Designing a minibinder against a bacterial protein-glutamate methylesterase

The target is a bacterial protein-glutamate methylesterase: MFNGNIVVIGVSTGGPITLKTLFSTLPRLEAAVIVVLHIQPGMDERVALSLAKVSVMPVNLAKDGEYLRTGHVYLAPGGCHLALEGNRRIMLVSGPRVNYVQPSADVTMKSLQRSRSNVFVGIVLTGMGNDGAEGIRHIKSIGGITIAQDRETSSVYGMPRSAIATGAVDYVLPDVKMGKLIERLVNGE

The starting binder is: MTREELFFLVITFPGIDFSEFAEEYGLLLSIEEYQERVADRMYRKAKRDPDVAERLNSFEEFREVVEEVAEEIRRNGGGSSASARRRRRR

This is the structural model for those sequences.
Amino acid sequence: MFNGNIVVIGVSTGGPITLKTLFSTLPRLEAAVIVVLHIQPGMDERVALSLAKVSVMPVNLAKDGEYLRTGHVYLAPGGCHLALEGNRRIMLVSGPRVNYVQPSADVTMKSLQRSRSNVFVGIVLTGMGNDGAEGIRHIKSIGGITIAQDRETSSVYGMPRSAIATGAVDYVLPDVKMGKLIERLVNGE
Amino acid sequence: MTREELFFLVITFPGIDFSEFAEEYGLLLSIEEYQERVADRMYRKAKRDPDVAERLNSFEEFREVVEEVAEEIRRNGGGSSASARRRRRR
């Protein structure tokens, strides 16, 4: 079963453009990548297809009960939350909105458990509100590495600002510089 | 903001779910009335965010994009294929 590095990205308002910028620069990662985008339920497949066109890694809408695979990107579906069981199995969970959103980056990030052998990276990008701030704090608390988008490249500097305000963000970067850092962290460079 | 940027802003707009509007208003309103109410509510919230407000061109452009998104969501049956979305309805 999956036992590897995990990158979780929380993103909201204006996020598909930021995500296309990021994924157009990323090589294949030695990690599973989960994207929690605040997205209308009827539009999530369109965004997954759009990202797949620019990404060297396969991008798919996450399926309930699916095990993570290294070098794959999973978009959390609109209208439910995504949690990980045992740091390896996708669980799509019905329930109330968290931080007024569904899916919530906080739910996904908080579902990660400490690993002594794997690198976990939490990333918060452009968006309204504060989703992902508690998730970033959690990822830091379990020994993960935390990144927030800078003000200059954020379409909406709400979620990154809130994450940074926790004091738990290790790196604040423009979107165009994140790919090299992520690769270094998970591919061992 | 470009039309594409506005499109992606609308589909990622937090706290306003097109399917909730469809449930709440779709039984009582025409499609046009429904789309106008979604556009109005979303635009008002967008104007309150300083990063978004100054990048908006006009309400007319905003409303046109909201209508486009609403129509695409409606054609998609309010979600993805039935098999991919079955767990959400339970």

All structures and effects here are computed rather than measured, with each outcome drawn from a comparison of predicted interfaces.

1. The first design mutates arginine 74 to alanine in the binder's fourth helix, where the arginine has no lasting contact with the target. The mutation is predicted to be neutral. Alanine makes no contact either, which probably explains the indifference, although elsewhere binder Arg55 stops resting against target Ser155. The starting binder remains the parent sequence, the one on which further mutations are made.

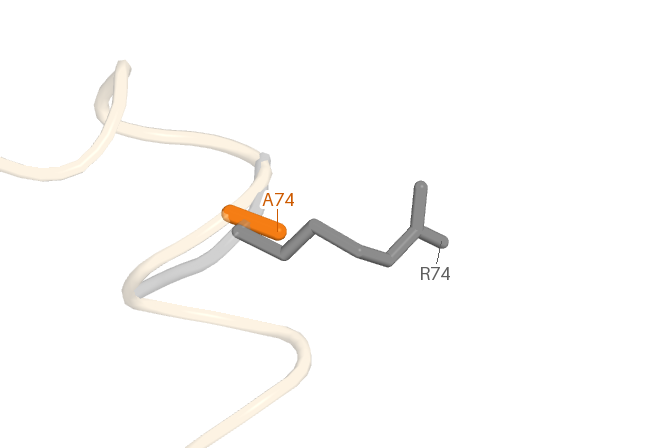
Arginine 74 to alanine, with the old side chain in gray and the new in orange; target residues, blue in close-ups, are too distant to appear here. Throughout, dashed lines are the polar contacts of just the one model drawn; the text follows the consensus of the predictions, so the two can differ.

2. Two mutations come together: leucine 9 to histidine in helix 1, and serine 19 to valine in helix 2. Leu9 lies against target Thr13, while Ser19 has no regular partner. The pair is predicted to be deleterious and is dropped. His9 still meets Thr13, Val19 stays free, and binder Arg55 again loses its packing against target Ser155. A polar ring may suit Thr13 less well than leucine does, but the contacts do not show which mutation is responsible.

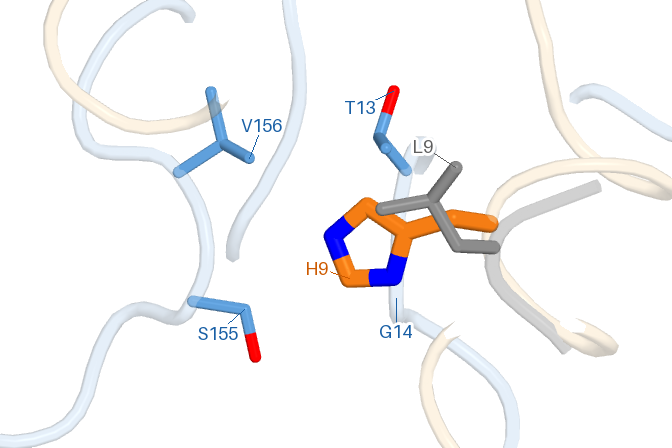
Leucine 9 to histidine, with target Thr13, Gly14, Ser155 and Val156.

3. This design mutates phenylalanine 8 to aspartate in helix 1, where the aromatic ring sits against target Pro16 and Ile17. The change is predicted to be strongly beneficial, and it enters the parent sequence. Asp8 keeps both neighbors. Binder Glu4 now reaches target Ile17, binder Arg55 trades packing for a further hydrogen bond to target Ser155, and binder Thr12 loses its bond to the backbone of target Gly14. Pro16 and Ile17 lie at the start of a target helix, where a large ring may fit poorly. Exposed backbone NH groups also tend to make such places hospitable to a carboxylate.

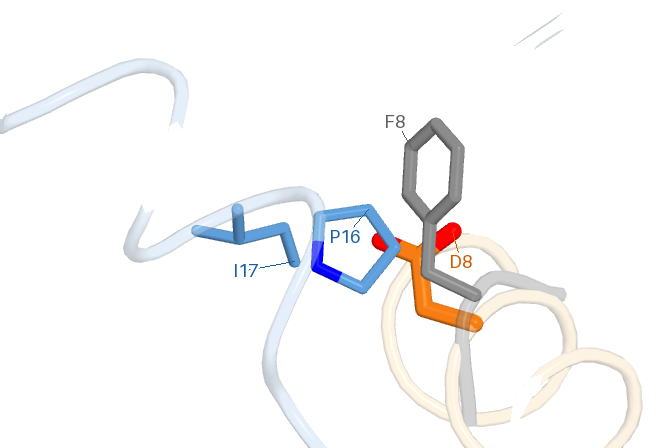
Phenylalanine 8 to aspartate, beside target Pro16 and Ile17.

4. Next is serine 83 to alanine in helix 5, at a position with no persistent target contact. The predicted effect is neutral, so the parent sequence stands. Ala83 only grazes target Leu92, apparently too lightly to matter.

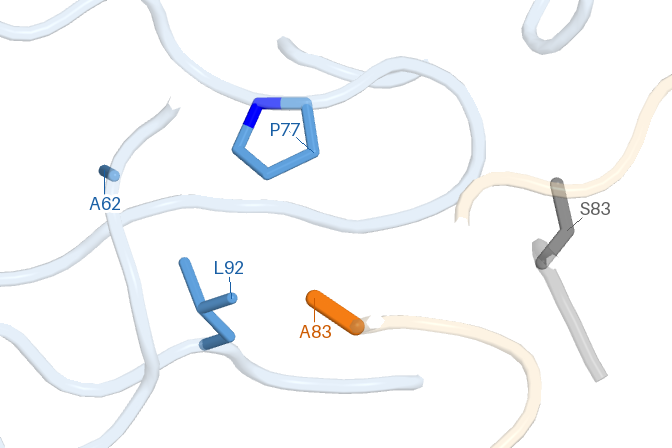
Serine 83 to alanine, with the old binder overlaid on the new pose near target Ala62, Pro77 and Leu92.

5. Phenylalanine 7 to tryptophan in helix 1 is paired with arginine 87 to threonine in helix 5. Phe7 rests on target Met43 and Arg46, and Arg87 just brushes target Ser94. These mutations are predicted to be tolerated, without a gain, and are not kept. Trp7 has the same partners, Thr87 leaves the target, and binder Thr12 gains a hydrogen bond to target Thr13. The surface formed by Met43 and Arg46 seems to accept either aromatic ring.

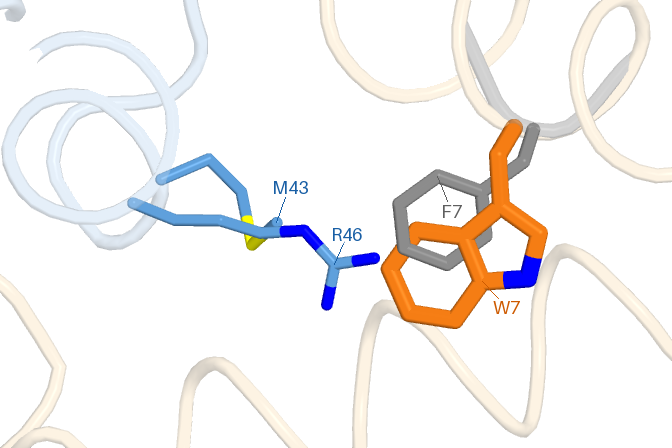
Phenylalanine 7 to tryptophan, with target Met43 and Arg46.

6. Both mutations here fall in helix 1: glutamate 4 to valine and aspartate 8 to valine. In the parent sequence, Glu4 touches target Ile17, and Asp8 touches target Pro16 and Ile17. The combination is predicted to be severely damaging and is discarded. The binder can no longer be placed reliably on the target, so there are no new contacts to interpret. Valine branches close to the backbone and is a relatively poor helix former, which could disturb this helix or its fit. This design alone cannot separate the two positions.

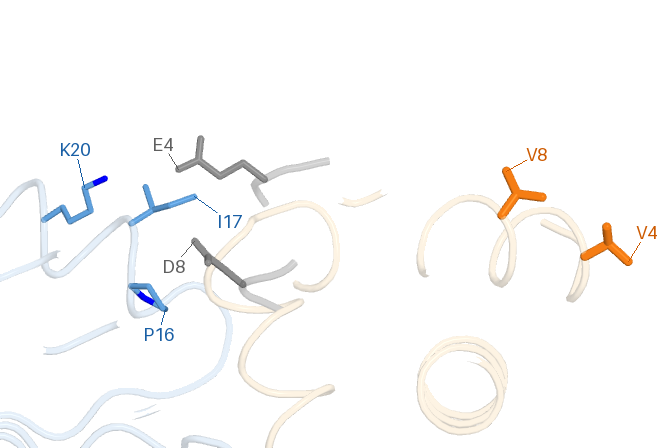
Glutamate 4 to valine and aspartate 8 to valine, overlaid on the parent's pose with target Pro16, Ile17 and Lys20.

7. This design combines phenylalanine 18 to leucine in helix 2 with arginine 90 to methionine at the binder's end. Phe18 packs against target Gln40 and hydrogen bonds to it through its own backbone; Arg90 has no stable contact. The outcome is predicted to be neutral, and neither mutation is retained. Leu18 preserves both interactions, Met90 stays free, and binder Val69 comes against target Met43. An aromatic ring therefore appears unnecessary at position 18.

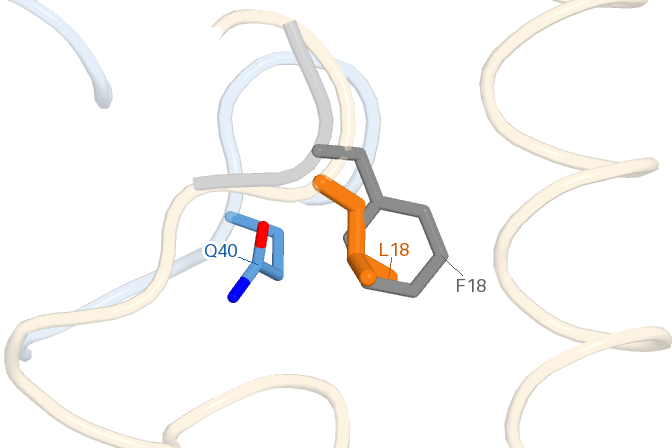
Phenylalanine 18 to leucine, next to target Gln40.

8. Helix 5 receives serine 83 to leucine and arginine 86 to leucine. Ser83 has no regular partner, while Arg86 lightly touches target Pro41 and Leu92. Together they are predicted to be neutral, leaving the parent sequence unchanged. Leu83 finds no lasting contact and Leu86 only skims Leu92, so the added hydrophobic surface probably goes largely unburied.

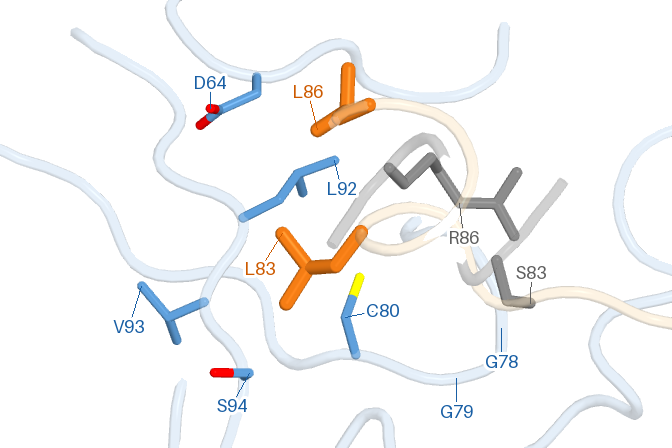
Serine 83 to leucine and arginine 86 to leucine, with target residues including Cys80, Leu92 and Ser94.

9. Aspartate 17 to asparagine alters the loop between helices 1 and 2, where Asp17 makes glancing contact with target Gln40, Pro41 and Arg97. The mutation is predicted to be tolerated but brings no advantage, and Asp17 stays. Asn17 settles against Pro41, while binder Glu4 loses target Ile17. The negative charge at position 17 seems dispensable despite the nearby arginine.

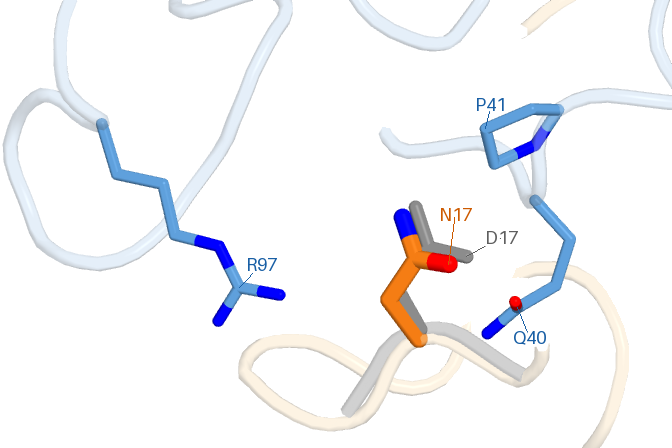
Aspartate 17 to asparagine, with target Gln40, Pro41 and Arg97.

10. Glutamate 4 to valine returns, now with glycine 15 to tyrosine in the loop after helix 1. Glu4 lies against target Ile17, and Gly15 scarcely reaches target Arg97 and Tyr100. The pair is predicted to be neutral and is not carried forward. Val4 has no stable contact, whereas Tyr15 packs against target Tyr100 and Met128. A loss and a gain may cancel, or both may be unimportant. Since Val4 is acceptable here, Val8 becomes the likelier source of trouble in design 6, though it is not tested alone.

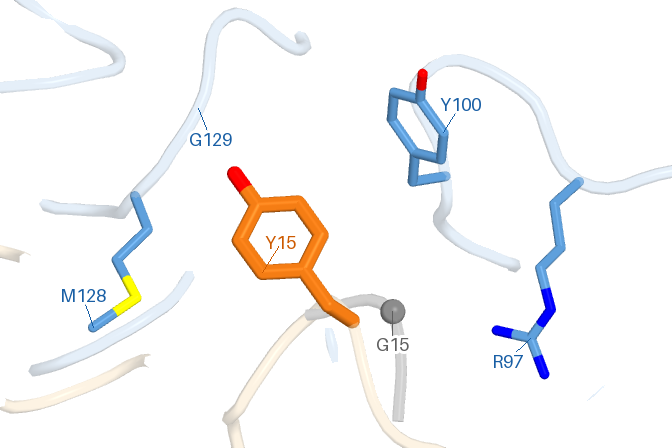
Glycine 15 to tyrosine, with target Arg97, Tyr100, Met128 and Gly129.

11. This design mutates aspartate 17 to histidine, replacing the loop residue that skims target Gln40, Pro41 and Arg97. A neutral effect is predicted, and the parent sequence is retained. Like asparagine, histidine leans on Pro41, suggesting that a closer fit to this proline adds little.

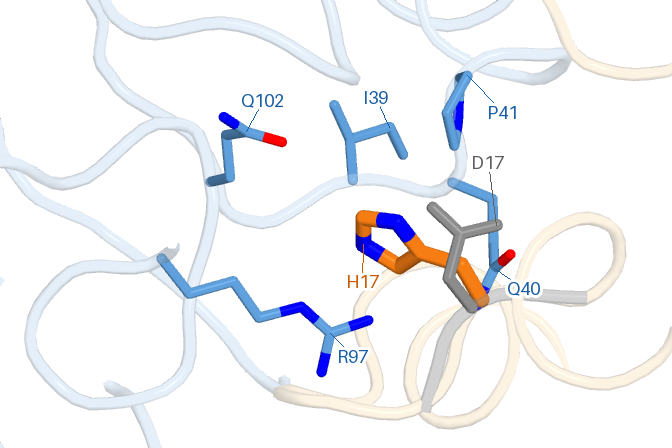
Aspartate 17 to histidine, with target residues including Gln40, Pro41 and Arg97.

12. Isoleucine 16 to glutamine, in the same loop, accompanies alanine 46 to glycine in helix 3. The backbone of Ile16 hydrogen bonds to target Gln40, and Ala46 grazes target Met128. The design is predicted to be strongly deleterious and is set aside. Both contacts survive, binder Val52 gains packing against Met128, and binder Arg55 loses a hydrogen bond to target Ser155. These small shifts do not explain so large an effect. Losing a hydrophobic side chain or putting flexible glycine in a helix might unsettle the binder's own fold.

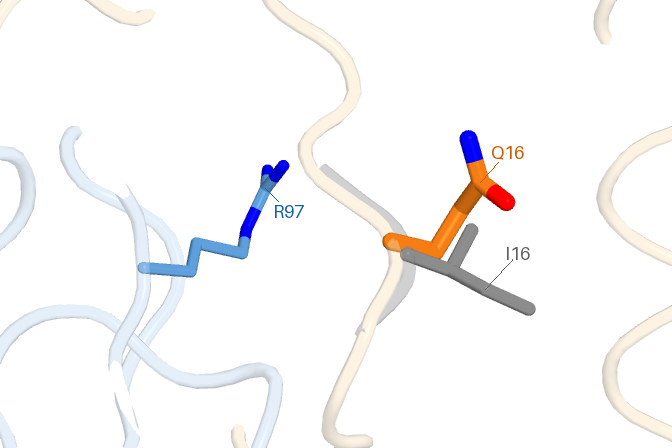
Isoleucine 16 to glutamine, with target Arg97.

13. Aspartate 8 to leucine is combined with arginine 86 to alanine. Asp8 sits against target Pro16 and Ile17, while Arg86 brushes target Pro41 and Leu92. The mutations are predicted to be tolerated, with no net change, and are not adopted. Leu8 keeps the same neighbors, and Ala86 packs against target Cys80 and Leu92. Binder Glu4 loses Ile17, and binder Arg55 loses a bond to target Ser155. Unless Ala86 is masking a cost, position 8 does not require a charge, and shape may matter more.

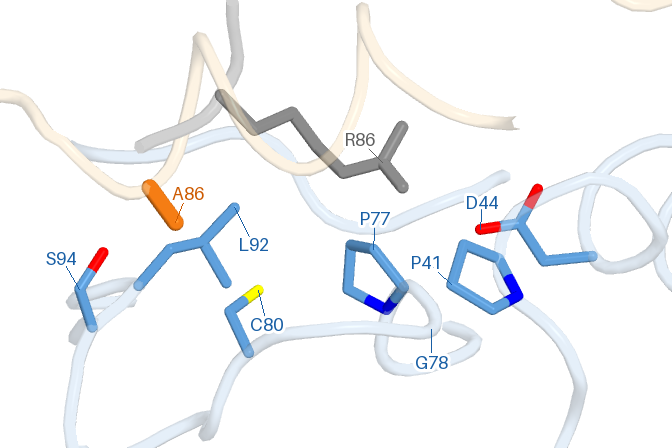
Arginine 86 to alanine, with target residues including Pro41, Cys80 and Leu92.

14. Here isoleucine 11 to phenylalanine in helix 1 joins arginine 90 to phenylalanine. Ile11 contacts target Ile39 and Met43 and shares a backbone-to-backbone hydrogen bond with target Gln40; Arg90 is free. This pairing is predicted to be damaging, so the parent sequence stands. Phe11 keeps those interactions and adds target Pro16 and Val47, while Phe90 just reaches target Ser94. Binder Val52 gains target Met128, but binder Glu4 and Asp8 both lose target Ile17, and binder Arg55 loses a bond to target Ser155. The larger ring at position 11 may displace helix 1, although a role for Phe90 cannot be excluded.

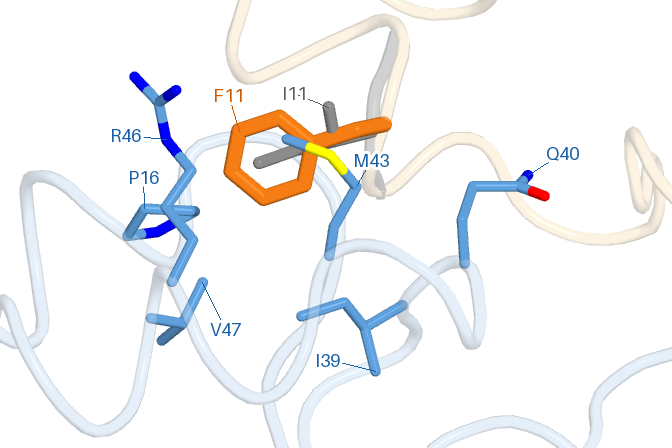
Isoleucine 11 to phenylalanine, with target residues including Pro16, Ile39, Met43 and Val47.

15. Threonine 12 to serine in helix 1 comes with phenylalanine 18 to isoleucine in helix 2. Thr12 rests against target Pro16 and Leu37, and Phe18 holds target Gln40 by packing and a backbone hydrogen bond. The pair is predicted to be advantageous, and both mutations join the parent sequence. Ser12 gives up Leu37, keeps Pro16, and hydrogen bonds to the backbones of target Thr13 and Gly14. Ile18 preserves the Gln40 interactions. Binder Ile11 gains Pro16 and binder Val69 gains target Met43, while binder Glu4 and Ile73 lose target Ile17 and Gln40, respectively. Removing threonine's methyl group may let the helix sit closer to the target loop, but neither mutation is isolated.

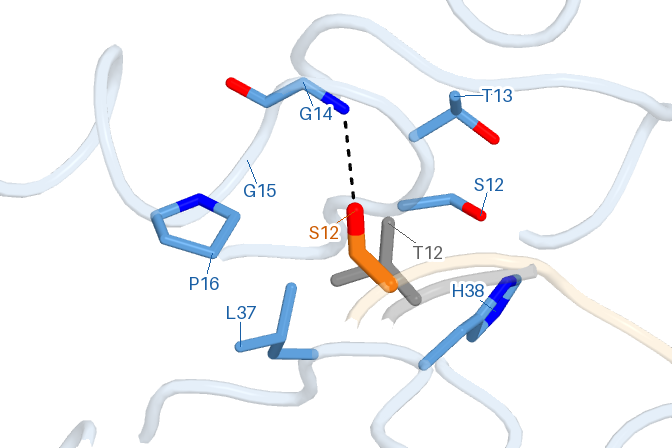
Binder threonine 12 to serine, with the target stretch from Ser12 to Pro16 and target Leu37 and His38.

16. This design makes aspartate 8 to phenylalanine and, in the loop after helix 3, valine 52 to tyrosine. In the current parent sequence, Asp8 touches target Pro16 and Ile17 and also hydrogen bonds to the Ile17 backbone. Val52 lightly contacts target Met128 and Val156. The predicted effect is strongly deleterious, and both mutations are rejected. Phe8 packs but cannot make that bond. Tyr52 meets target Thr13 and Val156, and binder Asp51 gains a salt bridge to target Arg151. However, binder Ile11 and Ser12 lose Pro16, and Ser12 loses its bond to Thr13. Either ring could push helix 1 away, and design 3 makes Phe8 a likely contributor.

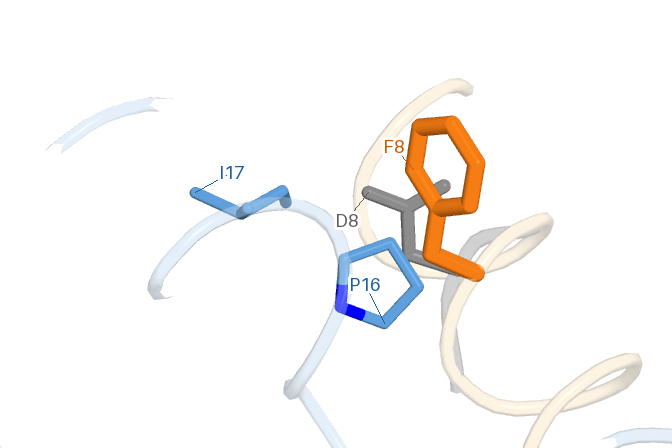
Aspartate 8 to phenylalanine, beside target Pro16 and Ile17.

The best sequence is design 15, which carries phenylalanine 8 to aspartate, threonine 12 to serine and phenylalanine 18 to isoleucine. Together these are predicted to be strongly beneficial relative to the start, and the interface is modelled with confidence.

Its sequence is: MTREELFDLVISFPGIDISEFAEEYGLLLSIEEYQERVADRMYRKAKRDPDVAERLNSFEEFREVVEEVAEEIRRNGGGSSASARRRRRR

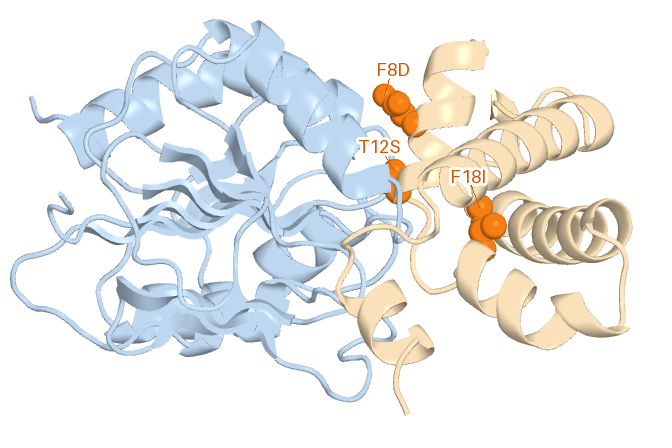
The final complex, with the target in pale blue, the binder in pale orange and the side chains that differ from the start as orange spheres.

The predictions favor a binder whose first helix fits closely against the target from Thr13 to Ile17. This means aspartate at binder position 8, with leucine a possible substitute, leucine at 9, and serine at 12, which is favored together with isoleucine at 18. Beside target Met43, they support an aromatic residue at binder position 7 and isoleucine at 11. Target Gln40 is held by the backbones of binder positions 11, 16 and 18.

Other modelled contacts are untested by mutation. Binder Phe13 and Pro14 cover target Met128, binder Val69 and Ile73 meet target Met43, binder Glu20 and Glu72 form salt bridges with target Arg97 and Arg46, and binder Asp51 and Arg55 hydrogen bond to the target loop from Ser155 to Tyr157.

Changes at binder positions 17, 74 and 83 are predicted to offer little. The predictions disfavor phenylalanine at 8 and, with less certainty because each comes in a pair, valine at 8, histidine at 9, phenylalanine at 11, glutamine at 16, glycine at 46 and tyrosine at 52. Near target Pro16, they favor compact side chains that can reach the target's backbone over bulky rings.